Biochemist: The site on this target, an INTS6/SAGE1/DDX26B/CT45 C-terminal domain-containing protein from Boreoeutheria, features a loop phenylalanine set among lysines and arginines.

The target sequence is: MPMVAVVPDPFPQSIEEINVGIKHQLMKEVRQFGRKYEKIFKLLEEVRGPVEVKKQFVEFTIKEAARFKRRDLIKHLEKILEKTGSGN

The starting design, a 92-residue minibinder, is: SLIRDAKREAKKIVKEFKKLAKEYRSKLNKADDKKEIKKLLKEARNKLQKIHNKLAIVIDILGDKKDKDVDNLLDDMNDFGNFLDDKEEAAQ

Here is the predicted structure of the unmutated complex.
């Protein structure tokens, strides 16, 4: 279906393409050291799919944070994982 | 060997990071102007990112092997990241 009257984006993104982009951005943000996590949390909120996919992205981010000894970030991510599993 | 080369590269990255951290701690501690502080923060974060990318390659090669230089460097890079965050907040 063509998009509404607005000129369509010549590069429409599937759910998979959106999520691959988010994964690459998460890897980049975990490498930013420091304590500013808001962009990481926003990226995790933007993940497309059912709750199981969202949980997988949080787990992926924890794994990346562990590679770089981001212990405080891991604590915050574990809280997000618990919320995602309990409320979604 | 590939492991020995990675450990040698880690030592080079430590030296590169120490130079970066010394330079930008000094410049940011002296800076009073918000515009200059924002410029210095952008430069430091970009250079830190490049160092982190080199370190990520070393970490991938080392796999499960523990390396004291890498572990200490990660701790020092986190401390430096917190320093940059502190300076950014102070300049708000």
């Amino acid at each position: 279906m063509p998009m509404v009257a607005v000129v369509p984006d010549p590069f429409p993104q599937s759910i998979e393409e959106i999520n691959v982009g988010i994964k690459h951005q998460l890897m980049k943000e975990v490498r930013q050291f420091g304590r500013k996590y808001e962009k990481i949390f926003k990226l995790l909120e933007e993940v497309r799919g059912p709750v199981e996919v969202k949980k997988q992205f949080v787990e992926f981010t924890i794994k990346e944070a562990a590679r770089f000894k981001r212990r405080d970030l891991i604590k915050h991510l574990e809280k997000i994982l618990e919320k995602t599993g309990s409320g979604n | 060997s590939l492991i020995r080369d990675a450990k040698r590269e880690a030592k080079k990255i430590v030296k590169e990071f120490k130079k970066l951290a010394k330079e930008y701690r000094s410049k940011l501690n002296k800076a009073d102007d918000k515009k200059e502080i924002k410029k210095l923060l952008k430069e430091a974060r970009n250079k830190l990112q490049k160092i982190h990318n080199k370190l990520a390659i070393v970490i991938d090669i080392l796999g499960d092997k523990k390396d004291k230089d890498v572990d200490n460097l990660l701790d020092d890079m986190n401390d430096f990241g917190n320093f940059l965050d502190d300076k950014e907040e102070a300049a708000q």

How do they meet?

Structural biologist: All the structures and binding effects here are computed, and none is measured. That phenylalanine, target F33, contacts L48 and H52 from the binder's second helix and L74, M77 and N78 from its third. Target F68 forms a neighbouring hydrophobic patch, while acidic binder residues pair with target R35, K36, R67 and K69.

Biochemist: Take the binder variant A56W+N78Q. A56 in helix 2 rests against target F68, and N78 in helix 3 against F33. What happens?

Structural biologist: The pair is predicted to be damaging, so the starting design remains the parent sequence. No reliable binding arrangement emerges. Tryptophan may be too bulky for the space beside F68, but I cannot separate its effect from that of the glutamine.

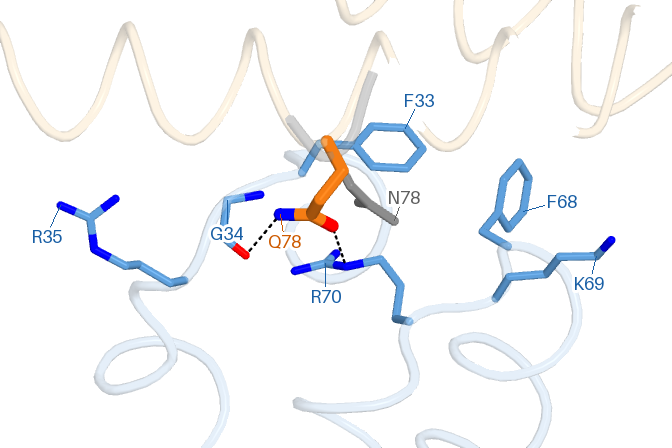
N78Q near target F33, F68, K69 and R70, with the old side chain gray, the new one orange and target residues blue. Here and below, any dashes link polar atoms that lie close in one sampled model; some don't hold up in repeat predictions, and the text doesn't count them.

Biochemist: What about N82D in helix 3? The asparagine has a backbone hydrogen bond with target R35.

Structural biologist: The modelled interface improves, and N82D is carried forward. D82 forms a salt bridge with R35. Aspartate is nearly the same shape as asparagine, so it probably adds a complementary charge without needing extra room.

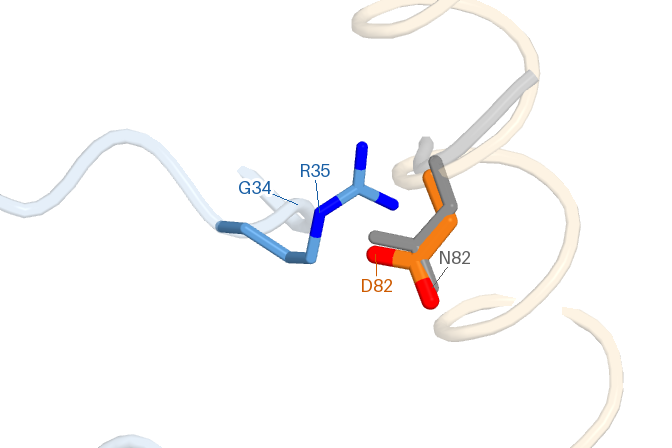
N82D beside target G34 and R35.

Biochemist: And E43K+D86N? E43 in helix 2 has no lasting target contact, while D86 in helix 3 forms a salt bridge with R35.

Structural biologist: That is a predicted gain, and both substitutions join the parent sequence. Neither new residue holds a steady contact. Elsewhere, binder Q49 trades its hydrogen bond with target Q32 for bonds to the backbone of R31 and F33. D82 may make a second acid near R35 unnecessary, but the contacts do not reveal which substitution helps.

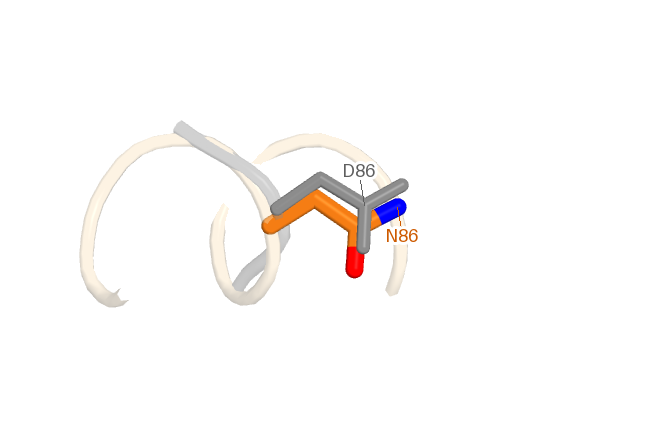
D86N, with the old binder overlaid on the new pose and no target residue near enough to draw.

Biochemist: I59 in helix 2 lies against target F68. How does I59L fare?

Structural biologist: It ranks lower and is dropped. Leucine still reaches F68, but Q49 loses its bonds to the target backbone, and binder D60 loses a salt bridge with R31. Moving the side chain's branch point may disturb how the helix sits.

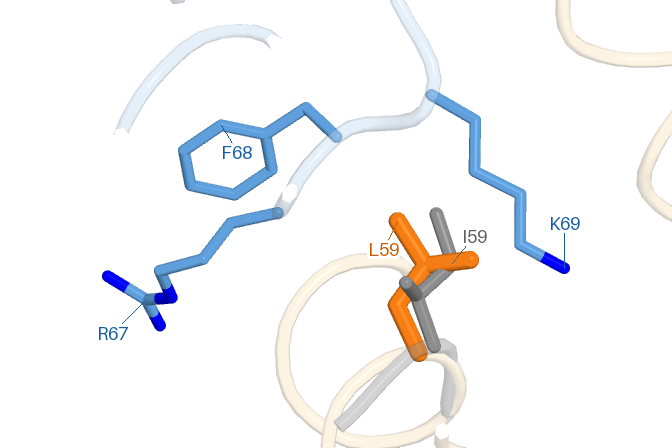
I59L near target R67, F68 and K69, with the old binder overlaid on the new pose.

Biochemist: Q49 in helix 2 touches target Q32 and F33, besides bonding to the backbone of R31 and F33. What does Q49F do?

Structural biologist: The modelled interface deteriorates, so glutamine stays. The ring leans on R31, but the binder shifts, losing the salt bridges from D60 to R31 and from binder D71 to K69. Phenylalanine cannot replace the amide's hydrogen bonds, and in these surroundings it apparently fits only by displacing the binder.

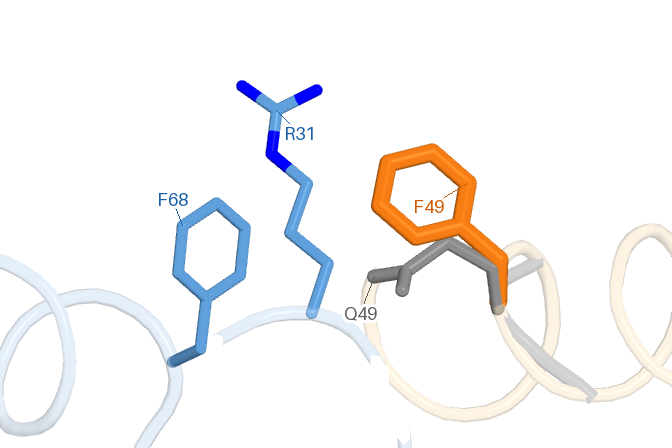
Q49F with target R31 and F68, the old binder superimposed on the new pose.

Biochemist: In helix 3, L74 nestles against target F68 and K69. What is the prediction for L74I?

Structural biologist: A loss, and the parent sequence keeps leucine. Isoleucine touches both residues and F33 too, yet Q49 loses its backbone bonds and its contact with Q32. Branching next to the main chain may alter the fit enough to affect the other helix.

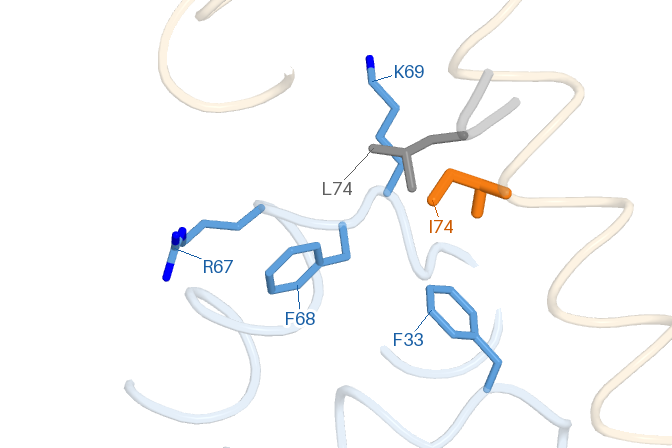
L74I among target F33, R67, F68 and K69.

Biochemist: Consider L48I+L74F. L48 in helix 2 contacts target F33, and L74 contacts F68 and K69.

Structural biologist: This variant is predicted to be severely deleterious and is discarded. The model finds no dependable placement for the binder. Reshaping both leucines plausibly spoils the surface that receives the target's phenylalanines, though either substitution could be responsible.

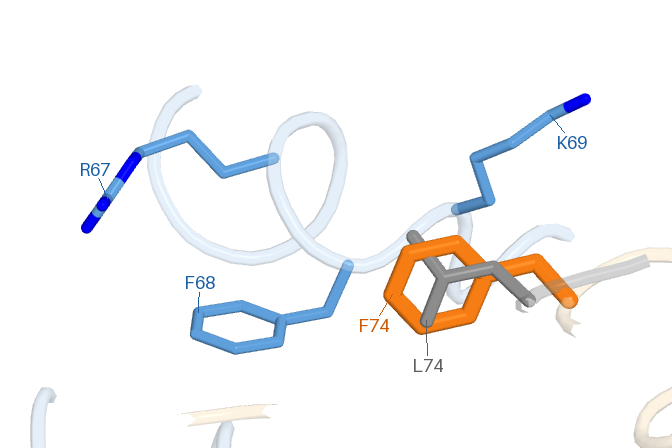
L74F near target R67, F68 and K69.

Biochemist: D75 in helix 3 lies against target K69 and forms salt bridges with it and R71. What about D75Q?

Structural biologist: It ranks below the parent sequence, which is retained. Glutamine only grazes R71, and the salt bridges disappear. Losing the charge may be costly in this particular background, although one substitution cannot show that an acid is required.

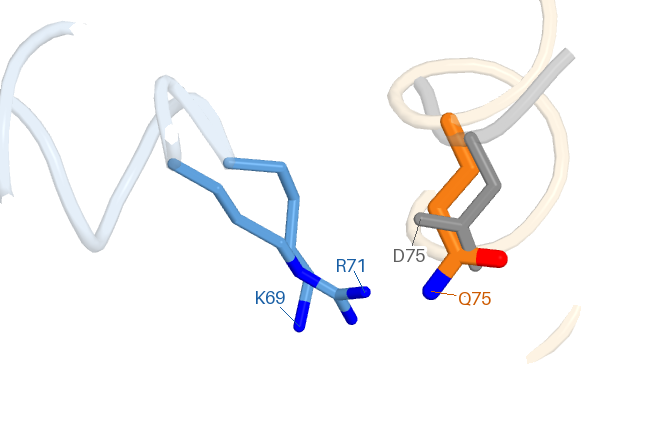
D75Q beside target K69 and R71.

Biochemist: How does Q49I compare? Again, the glutamine touches Q32 and F33 and bonds to the target backbone.

Structural biologist: It is predicted to be damaging and is set aside. Isoleucine makes no persistent contact, and binder H52 leaves F68 while picking up Q32. A short, branched hydrocarbon seems to offer neither hydrogen bonds nor enough reach for useful packing.

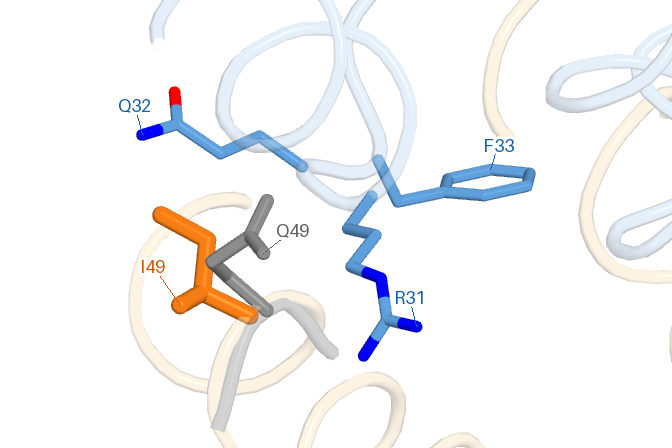
Q49I near target R31, Q32 and F33.

Biochemist: H52 in helix 2 touches target R31, F33 and F68, and hydrogen-bonds to the R31 backbone. What happens with H52A?

Structural biologist: H52A is predicted to be advantageous and enters the parent sequence. Alanine still touches R31 and F68. Binder N53 gains a hydrogen bond to R31, and A56 swaps its F68 contact for a backbone hydrogen bond with R67. Q49 returns to bonding with Q32 instead of the target backbone. I infer that removing the ring lets helix 2 settle more comfortably, despite the contacts histidine made.

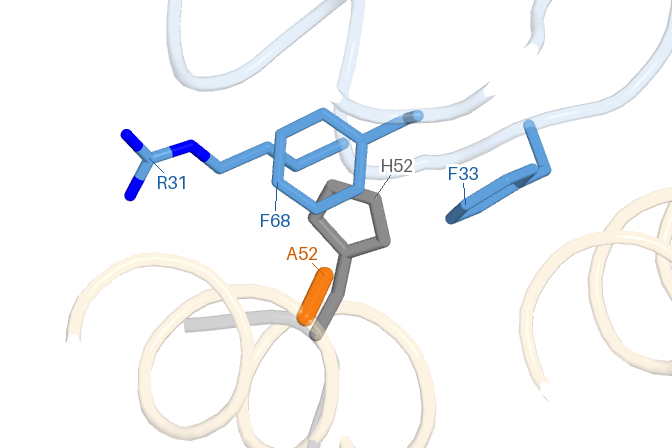
H52A with target R31, F33 and F68, the old binder overlaid on the new pose.

Biochemist: In this parent sequence, Q49 touches and hydrogen-bonds to target Q32. What does Q49F do here?

Structural biologist: Here it is a predicted gain, and it is kept. F49 lies against K28, R31 and Q32, whose side chains offer hydrocarbon stretches suited to an aromatic ring. The only difference from the earlier Q49F variant is H52A, about one helical turn away. Alanine probably leaves room for the ring to fit, and glutamine no longer has those backbone bonds to lose.

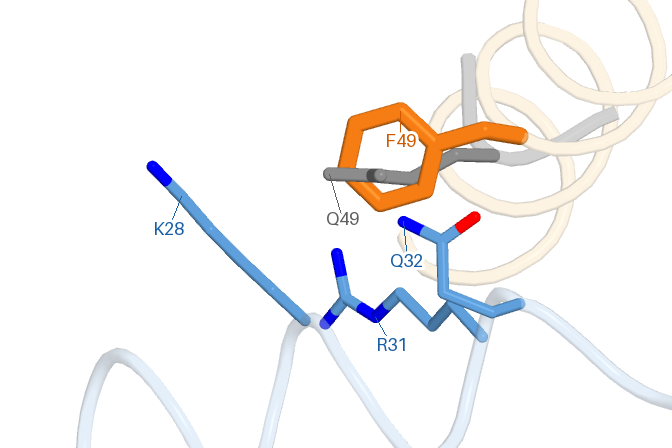
Q49F against target K28, R31 and Q32.

Biochemist: N53 in helix 2 hydrogen-bonds to target R31. And N53S?

Structural biologist: It is predicted to be neutral, so asparagine stays. Serine also bonds to R31, suggesting that either small polar group can serve. Binder R45 gains contacts with Q32, while others lapse, including that of L48 with F33.

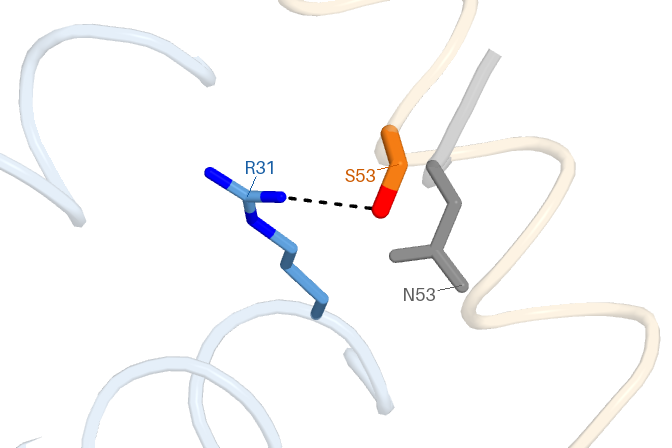
N53S beside target R31.

Biochemist: D75 still forms salt bridges with target K69 and R71. What comes of D75Y?

Structural biologist: The substitution is predicted to be tolerated, but it is not adopted. Tyrosine finds no steady partner, while binder R45 and L48 gain contacts with Q32. Those may compensate, or the salt bridges may matter less now than when D75Q ranked lower.

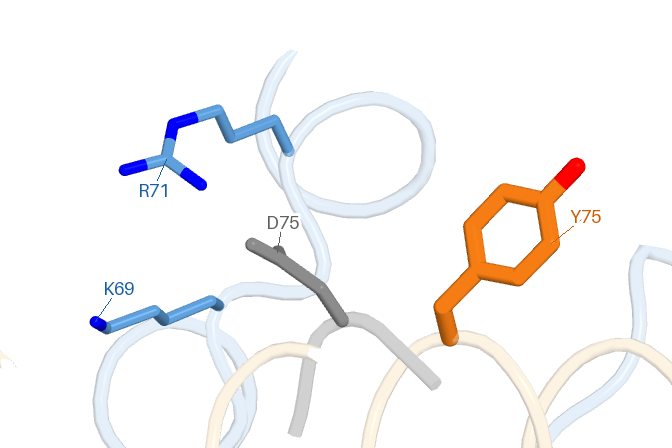
D75Y near target K69 and R71.

Biochemist: D75A+E88Q removes that same acid along with E88, which pairs with target K36 from helix 3. How does it rank?

Structural biologist: About level with the parent sequence, which stands. A75 has no regular contact, Q88 merely brushes target K39, and R45 again engages Q32. These salt bridges appear dispensable in this background, perhaps because water competes well for exposed charges.

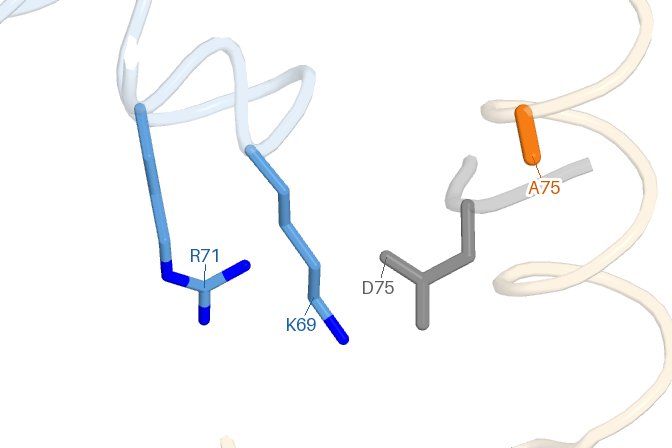
D75A near target K69 and R71.

Biochemist: A56 in helix 2 now has a backbone hydrogen bond with target R67. What about A56N?

Structural biologist: That is a predicted loss, so alanine remains. Asparagine hydrogen-bonds to R67 and presses against R31 and F68. The added contacts may reflect crowding, or a polar amide being shielded from water. Crowding would also fit the earlier variant containing A56W.

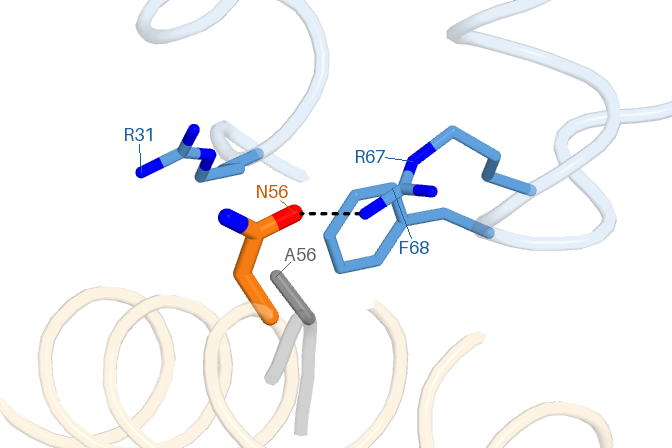
A56N among target R31, R67 and F68.

Biochemist: N78 in helix 3 touches target F33 and hydrogen-bonds to R70 and the backbone of F68 and K69. What does N78H do?

Structural biologist: The predicted effect is neutral, and the parent sequence is unchanged. Histidine rests against F33 and R70 without those hydrogen bonds. Its ring packing, or the contacts R45 gains with Q32, may offset their loss.

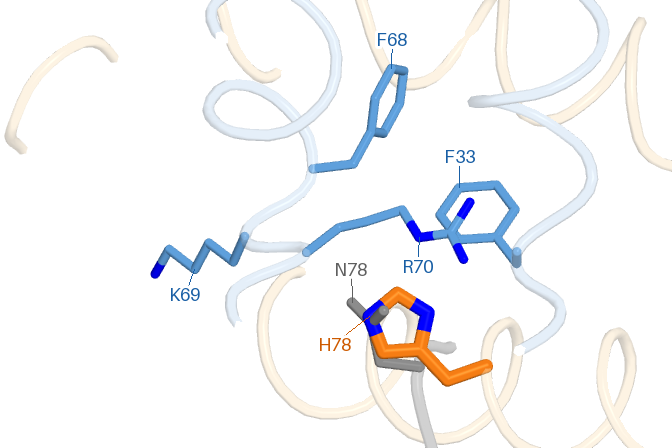
N78H with target F33, F68, K69 and R70.

Biochemist: And L74E+E88M? L74 contacts target F68 and K69, and E88 has its salt bridge with K36.

Structural biologist: The modelled interface deteriorates, and neither substitution is kept. E74 still touches F68 and K69, M88 has no stable partner, and the salt bridge from D75 to K69 is lost. Placing a charge against F68 is a plausible cost, particularly as a variant lacking E88 was tolerated, but this pair does not isolate it.

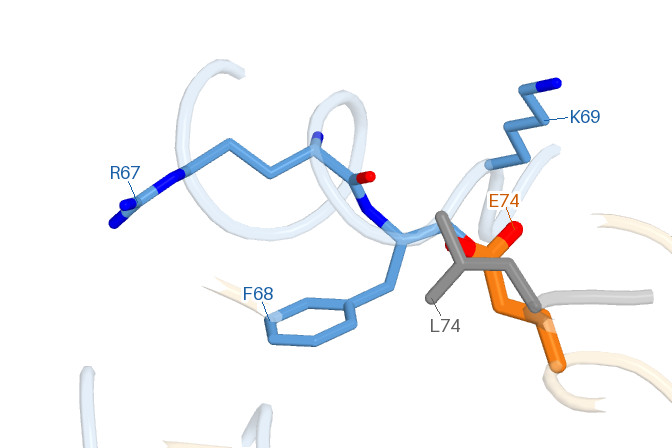
L74E near target R67, F68 and K69.

Biochemist: What about A56G, where alanine has that backbone hydrogen bond with target R67?

Structural biologist: It ranks much the same, so alanine is retained. Glycine makes only faint contact with R67 and F68. Staying small seems to matter more here than any contact the methyl group provides.

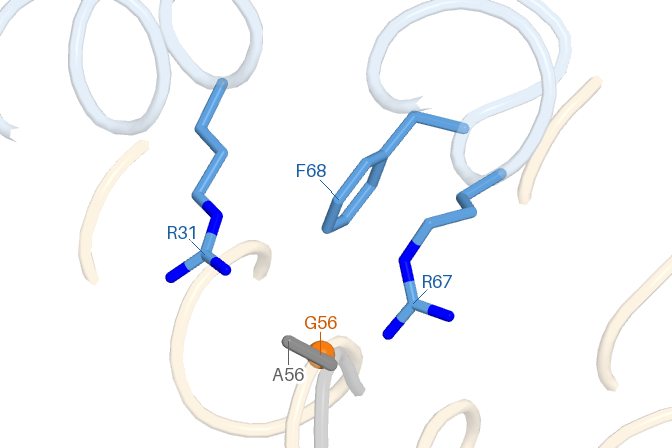
A56G near target R31, R67 and F68.

Biochemist: Which design is best overall?

Structural biologist: The one carrying E43K+Q49F+H52A+N82D+D86N. It ranks far above the starting design, and its interface is predicted with confidence.

Its sequence is: SLIRDAKREAKKIVKEFKKLAKEYRSKLNKADDKKEIKKLLKKARNKLFKIANKLAIVIDILGDKKDKDVDNLLDDMNDFGDFLDNKEEAAQ

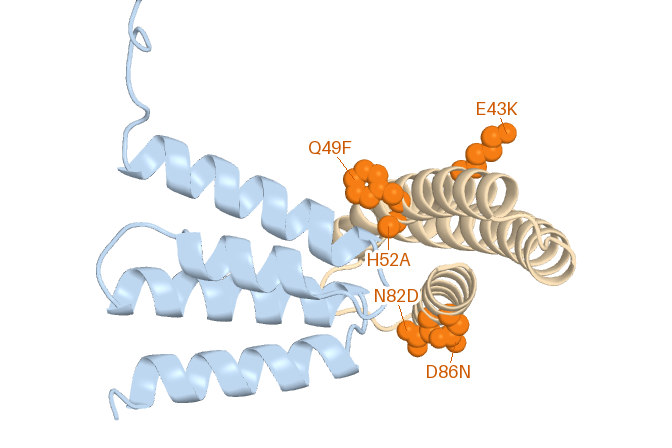
The final complex, with the target pale blue, the binder pale orange and side chains that differ from the start as orange spheres.

Biochemist: So what does this target want from a binder?

Structural biologist: The predictions favor a closely fitted hydrophobic centre. Binder L48 and M77 meet target F33, L74 meets F68 and K69, and I59 lies against R67. Even the conservative substitutions I59L and L74I rank lower, although L48 is never varied alone and M77 is untested.

Along helix 2, the predictions favor alanine at 52 and alanine or glycine at 56. Phenylalanine at 49 covers target K28, R31 and Q32, but is predicted to help only once H52 has become alanine. Position 53 accepts asparagine or serine facing R31.

In helix 3, aspartate at 82 is favored opposite target R35, and position 78 accepts asparagine or histidine beside F33. The acids at 75 and 88 appear replaceable in the final background, so the target's positive charges do not all need partners. The things to avoid are bulk at 52 and 56, isoleucine at 49, and changes of shape at 59 and 74.